# Side-chain swaps in a nanobody against a DUF1566 protein

Target, a DUF1566 domain-containing protein from Paracoccaceae: MLLARKPFKKLNDYKAIVCAFAFLAPSTHAVSANSSKTYFSKGPVAVDVMEGLEWMRCSIGQVWSDETCVGEPMQLHYAAISVVLERTLASSGEGWRLPTRKELIALIETNDEPPMINAKYFPATYAGSYWTADKNRFLANGHWVVNFYTGHSYGRAANTQSFAIRLVKDR

Starting nanobody (VHH), numbered sequentially along the chain: DVQLQASGGGSVQAGGSLRLSCVASQNVDDFLFVGWYRQVPGSQRERVALIVGDIASYAGSVEGRFTISRDNAKNSIYLQMNNLKPEDSAVYYCRAYDFREYWGQGTQVTVSS

Folding the sequences together gives this model.
């Protein structure tokens, strides 16, 4: 069930669910499409206290400047990821890594316009696919990506494709 | 601070070649990636070529004609541009990135018909 403060847009019907709005208690079990996840901001880092994670707010290729991300979110080959991680460790001294599919999906938020992410915390996110750490167990050399234009994940990415990178670390 | 200096631009007839150079104030291997970009007046700067580690990649419009390379002993990045076309005319910039970005000064490439 989707609950919104904004005008409800009609969906292709499907599975109809409608409810009372201004009085809805916070759901303890569901992330409604109308709820935005919040983070603790630490400059270029967004802290997810509940999941014990810290996210880079900018995509690789961008620079944190004036409380936002400027520049090109670079799309890189899968093989470049190990270089990115090695150089990030050397530069920061911290264990930044590629997010899992589940972790990156948790950043998805449905918006009226792409990218499908909370731009307050993740400004200038590339409205396209990002690499995950997860391989597709049913497809040799298939990788999962999360697409912030569509708000969905896809498991058929090939090593020869280029996609954006957002790094995460455990707290 | 990091400084980049691009050079090697000039005028050439279509079908010709040029080699661009970019000298960095530090070892090129210290950057996460280095690359070449170009800009035509009134347009956004576009990526031409990129190196991440030992992996080079190219814009589709230049693939097979341009080659990016580096020489760590000379702190230099190169762009060999072969079979040049009038649409390759632009100001070319080198870029280095290590969570901060650094741009060289532009060098003009002009390809006449």
């Amino acid at each position: 069930m989707l609950l919104a403060r904004k005008p409800f847009k009609k969906l292709n019907d499907y599975k109809a669910i409608v409810c009372a709005f201004a009085f809805l208690a916070p759901s303890t079990h569901a992330v409604s499409a109308n709820s935005s996840k919040t983070y603790f901001s630490k400059g270029p880092v967004a802290v997810d206290v509940m999941e014990g994670l810290e996210w880079m707010r900018c995509s690789i290729g961008q620079v944190w400047s004036d409380e936002t991300c400027v520049g090109e979110p670079m799309q890189l080959h899968y093989a470049a990821i190990s270089v990115v991680l090695e150089r990030t460790l050397a530069s920061s001294g911290e264990g930044w890594r590629l997010p899992t599919r589940k972790e990156l999906i948790a950043l998805i938020e449905t918006n009226d316009e792409p990218p499908m992410i909370n731009a307050k915390y993740f400004p200038a996110t590339y409205a396209g696919s990002y690499w995950t750490a997860d391989k597709n167990r049913f497809l040799a050399n298939g990788h999962w990506v999360v697409n912030f234009y569509t708000g969905h994940s896809y498991g058929r990415a090939a090593n020869t494709q280029s996609f954006a990178i957002r790094l995460v670390k455990d707290r | 601070d990091v400084q980049l200096q691009a050079s090697g631009g000039g005028s050439v007839q279509a079908g010709g070649s040029l080699r661009l150079s970019c000298v960095a104030s530090q070892n090129v291997d210290d950057f996460l990636f280095v690359g070449w970009y170009r800009q035509v007046p009134g347009s956004q700067r576009e990526r031409v070529a990129l190196i991440v580690g030992d992996i080079a990649s190219y814009a589709g419009s230049v693939e097979g004609r341009f080659t990016i390379s580096r020489d760590n002993a000379k702190n230099s990045i190169y762009l060999q541009m072969n079979n040049l076309k009038p649409e390759d005319s632009a100001v070319y910039y080198c870029r280095a990135y290590d969570f901060r970005e650094y741009w060289g000064q532009g060098t003009q490439v002009t390809v006449s018909s």

The structures and binding effects described here, however plausible, were computed and not measured.

1. The first variant carried Tyr97→Ser in the nanobody's CDR3. Tyr97 had lain against the target loop at Gly61 and Gln62, hydrogen-bonding to the backbone of both, and had also touched the adjoining Val63. Computed binding went down sharply, and the starting design remained the running best. No reliable bound arrangement emerged. Serine retains a hydroxyl but is probably too short to reach that backbone, and it has no ring to cover the loop.

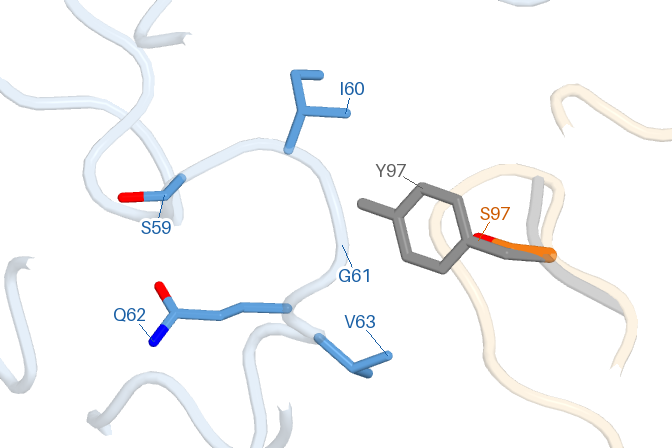
Tyr97→Ser near target residues Ser59 to Val63, with the variant overlaid on the earlier pose and the old side chain in gray, the new one in orange and the target's residues in blue. Here and below, any dashes link polar atoms that lie close in one sampled model; only those that persist from model to model count as bonds in the text.

2. Four swaps were made together: Leu32→Phe in CDR1, Leu50→His in CDR2, and Tyr97→Ile and Phe99→Ser in CDR3. On the target, Leu32 had touched Val84 and Arg87, Leu50 had met Met74, Tyr97 had covered Gly61 to Val63, and Phe99 had rested on Met56, Ile60 and Thr88. Predicted affinity fell steeply, and the variant was dropped. Its placement was too uncertain to assign contacts. Losing both CDR3 rings was a plausible cause, but no single swap could be blamed.

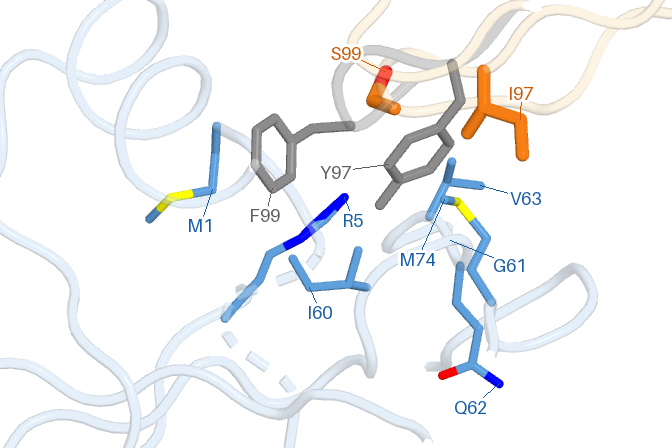
Phe99→Ser and Tyr97→Ile, with target residues including Ile60 to Val63 and Met74.

3. Phe33→Leu altered a CDR1 residue that had spanned the target's Gly61 and Met74. The modelled interface deteriorated greatly, so Phe33 stayed. Leucine reached only Met74, and the nanobody shifted: its Arg47 and Leu50 came off Met74, and its Phe99 came off Ile60. Glycine leaves the backbone exposed to a flat ring, and a smaller, branched side chain apparently could not bridge the two loop sites.

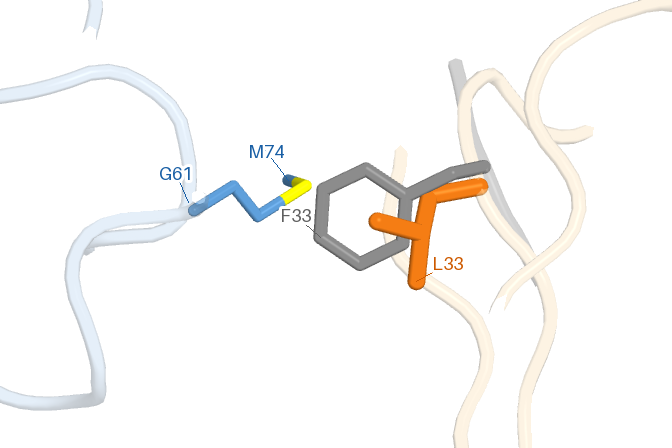
Phe33→Leu beside the target's Gly61 and Met74.

4. Tyr97→His put a smaller ring where tyrosine had packed and hydrogen-bonded along the target's Gly61 to Val63 stretch. Computed binding went down, and the swap was not kept. Histidine touched only Gly61 and made neither hydrogen bond. Elsewhere, framework residues Tyr37 and Arg47 lost their polar links to the target's Glu72, while the nanobody's Asp29 traded a backbone hydrogen bond to Arg87 for packing. The smaller ring seemed to replace only part of tyrosine's reach and surface.

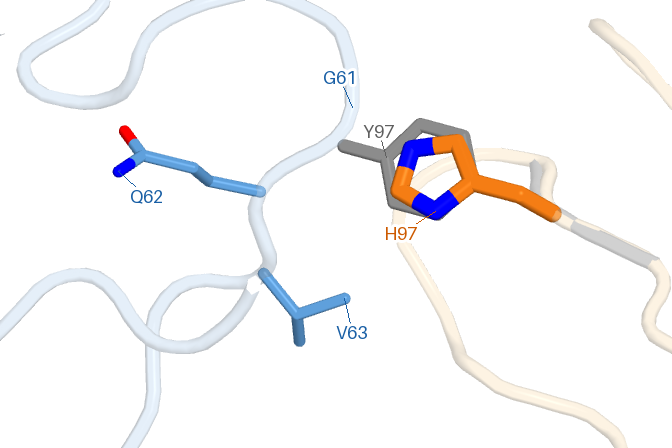
Tyr97→His with target residues Gly61, Gln62 and Val63, the old binder overlaid on the new pose.

5. This variant combined Phe33→Trp with three CDR2 swaps, Leu50→Gly, Val52→Ile and Ile55→Thr. Phe33 and Leu50 had shared the target's Met74, and Phe33 had also covered Gly61. Along the target helix, Val52 had touched Ala80 and Val83, and Ile55 had touched Ala79 and Ala80. A large fall in predicted affinity followed, leaving the running best unchanged. The complex could not be modelled with confidence. Added bulk at 33 and 52 or lost nonpolar surface at 50 and 55 could each have contributed.

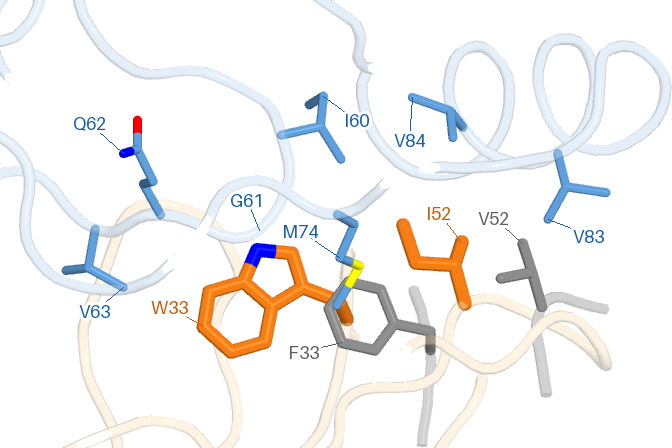
Val52→Ile and Phe33→Trp, with target residues including Gly61, Met74, Val83 and Val84.

6. Arg100→Gly removed a CDR3 side chain that had only grazed the target's Val63. The modelled interface improved, and this variant became the running best. Glycine was equally peripheral, and two hydrogen bonds disappeared, from the nanobody's Asp29 to Arg87 and from its Tyr37 to Glu72. The contacts therefore did not explain the gain.

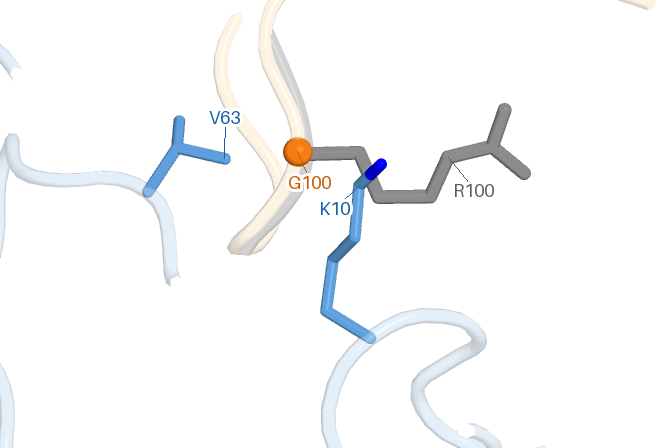
Arg100→Gly with the target's Lys10 and Val63, the old binder overlaid on the new pose.

7. On the new running best, Phe33→Glu placed an acid where the ring had lain across the target's Gly61 and Met74. Computed binding went far down, and the variant was discarded. Glutamate touched Met74 alone. The nanobody's Leu50, Val52 and Tyr97 lost Met74, Ala80 and Ile60, respectively, although Tyr97 gained Val63 and Met74, and Asp98 formed a hydrogen bond to the target's Ser91. As with leucine, Gly61 lost its contact with this position, and a charge was probably ill suited to the nonpolar patch.

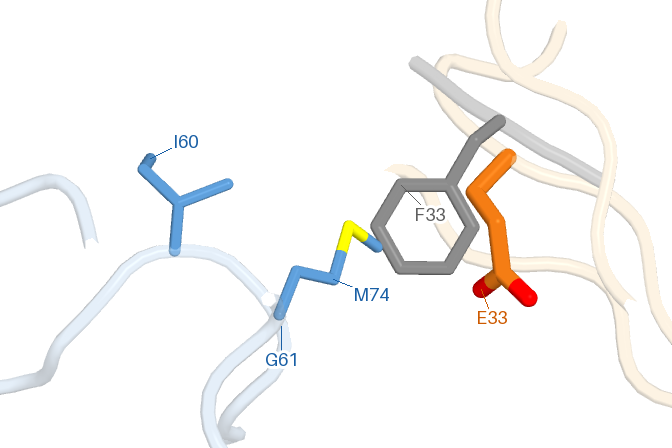
Phe33→Glu near the target's Ile60, Gly61 and Met74.

8. Leu32→Ile changed the branching of a CDR1 side chain that, in the running best, leaned on the target's Arg87 only. Predicted affinity rose, and the swap was carried forward alongside Gly100. Isoleucine touched both Val84 and Arg87, one helical turn apart. Branching closer to the backbone probably fitted the same nonpolar volume more snugly against the helix.

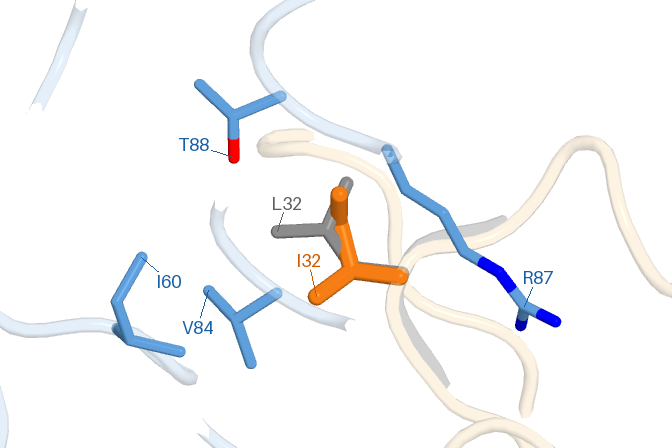
Leu32→Ile with the target's Ile60, Val84, Arg87 and Thr88.

9. The next variant joined Val34→Met in CDR1, Ile55→Val and Ala56→Thr in CDR2, and Phe99→Leu in CDR3. The nanobody's Val34 and Ala56 had made no lasting target contact. Ile55 had sat on the target's Ala79 and Ala80, and Phe99 on its Phe8, Met56, Ile60 and Thr88. The modelled interface improved, and all four swaps entered the running best. Val55 kept both alanines, Leu99 kept Met56 and Thr88, and Tyr97 gained Val63, while Met34 and Thr56 still had no stable partner. Smaller nonpolar residues may have let CDR2 and CDR3 settle better, but no swap could be credited individually.

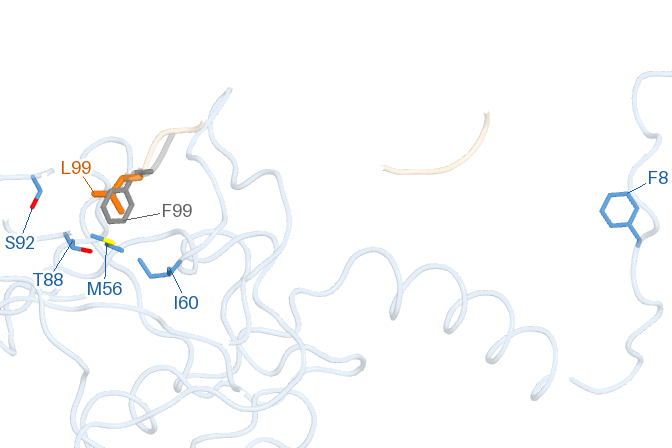
Phe99→Leu among the target's Phe8, Met56, Ile60, Thr88 and Ser92.

10. Val28→Trp enlarged a CDR1 residue that had merely brushed the target's Arg87. Predicted affinity fell heavily, and Val28 was retained. Tryptophan made no more contact than valine, while the neighbouring Asp29 stopped packing on Arg87 and Tyr97 lost the target's Val63. These changes hardly accounted for so large a drop, though the bulky ring may have disturbed the shape of CDR1.

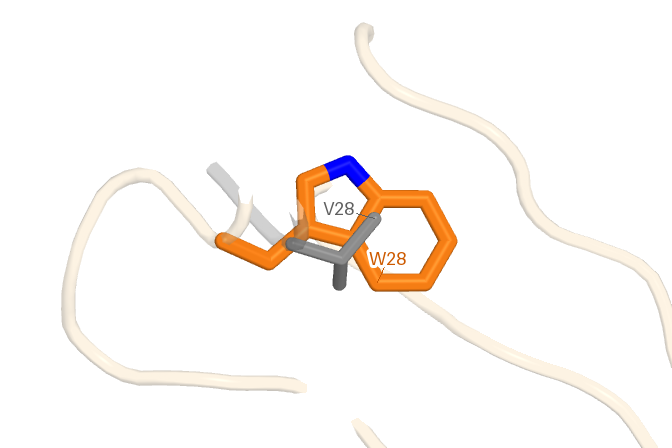
Val28→Trp, with no target residue near enough to be drawn.

11. Asp29→Glu lengthened a CDR1 acid that had engaged the target's Arg87 through a salt bridge, packing and a backbone hydrogen bond. Computed binding held about level, and the running best kept Asp29. Only the backbone bond survived, but framework Arg70 also no longer sat close to the like-charged Arg87. Relief of that repulsion may have offset the lost salt bridge, or the bridge may have contributed little.

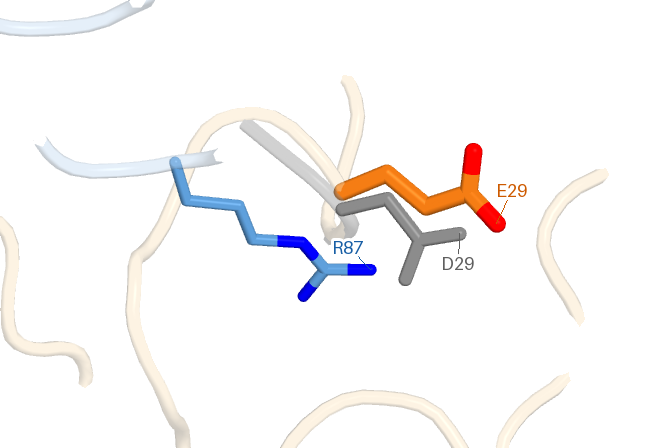
Asp29→Glu beside the target's Arg87, the old binder overlaid on the new pose.

12. Tyr97→Arg replaced the ring that now ran along target residues Ile60 to Val63 and hydrogen-bonded to the backbone of Gly61 and Gln62. The modelled interface deteriorated severely, and the variant was set aside. No dependable binding geometry was found. Arginine offers length and hydrogen-bond donors, so its result, together with those of serine and histidine, suggested that the loop needed a full-sized, rigid ring as well as a polar tip.

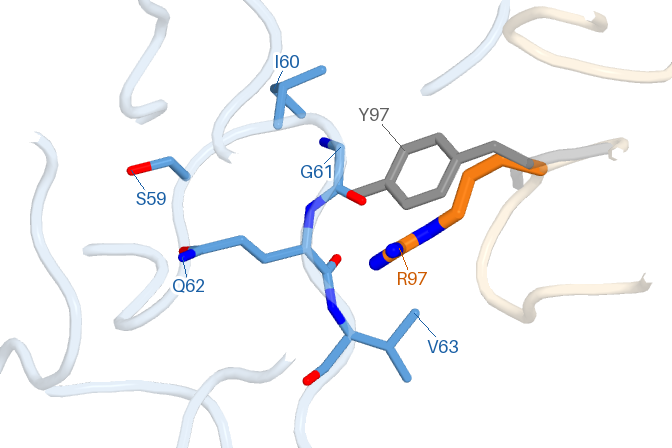
Tyr97→Arg near target residues Ser59 to Val63, the variant overlaid on the earlier pose.

13. Leu99→Asn introduced a polar side chain of similar size where leucine had rested on the target's Met56 and Thr88. Predicted affinity fell, so Leu99 remained. Asparagine kept Met56 but lost Thr88. Since phenylalanine and leucine had both been accommodated, the site appeared to prefer nonpolar surface, with no hydrogen bond to repay the cost of stripping water from an amide.

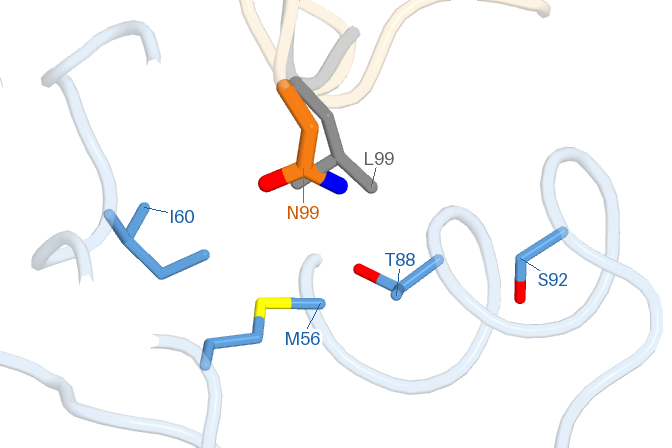
Leu99→Asn with the target's Met56, Ile60, Thr88 and Ser92.

14. Gly53→Lys added a long side chain in CDR2, where glycine had made only glancing contact with the target's Val83 and Arg87. There was little change in computed binding, and the swap was not adopted. Lysine packed against Val83. Any benefit may have been too small to matter, or cancelled by bringing a positive charge towards Arg87.

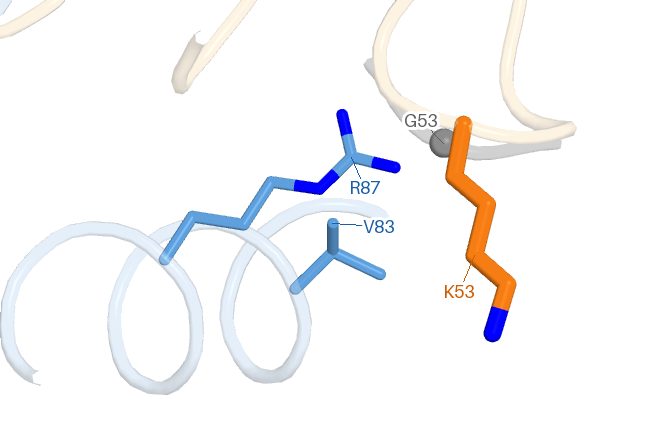
Gly53→Lys with the target's Val83 and Arg87, the old binder overlaid on the new pose.

15. Gly100→Lys restored a positive charge at the CDR3 position that skimmed the target's Val63. Predicted affinity was essentially unchanged, and Gly100 stayed. Lysine also remained at the fringe, and Tyr97 lost its contact with Val63. Tolerance of lysine suggested that the earlier gain from removing Arg100 was not simply a matter of charge.

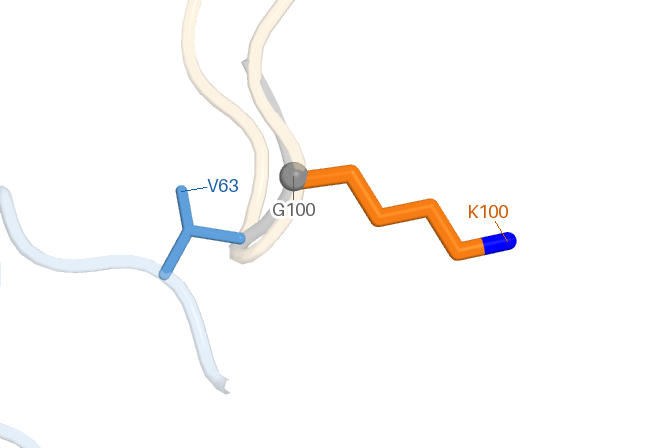
Gly100→Lys near the target's Val63.

The best design overall was variant 9, which carried Leu32→Ile, Val34→Met, Ile55→Val, Ala56→Thr, Phe99→Leu and Arg100→Gly. Its interface was modelled with confidence, and its predicted affinity was far above that of the starting nanobody.

Final sequence: DVQLQASGGGSVQAGGSLRLSCVASQNVDDFIFMGWYRQVPGSQRERVALIVGDVTSYAGSVEGRFTISRDNAKNSIYLQMNNLKPEDSAVYYCRAYDLGEYWGQGTQVTVSS

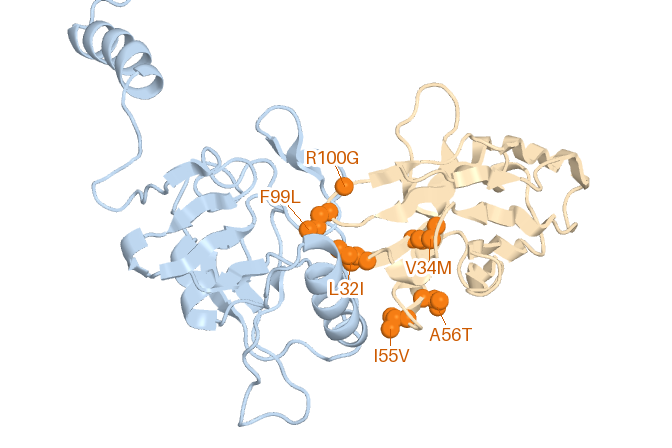
The whole final complex, with the target in pale blue, the nanobody in pale orange and the side chains that differ from the start as orange spheres.

For this target, the predictions favored two aromatic anchors on the nanobody: Tyr97, packing along Ile60 to Val63 and hydrogen-bonding to the loop backbone, and Phe33, bridging Gly61 and Met74. Around them, they favored moderately sized nonpolar side chains, with Ile32 on the target helix at Val84, Arg87 and Thr88, and Leu99 on Met56 and Thr88. Leu50 on Met74, and Val52 and Val55 on Ala79, Ala80 and Val83, completed this surface, although those positions were never varied alone.

Polar contacts remained from the nanobody's Arg47 to Glu72, from Arg95 to the Gly61 backbone, and from Asp29 and Phe31 to Arg87. The Asp29 salt bridge appeared dispensable, and positions 53 and 100 accepted lysine without predicted gain. The predictions argued against replacing either aromatic anchor, placing a polar residue at 99, putting tryptophan at 28 or keeping arginine at 100.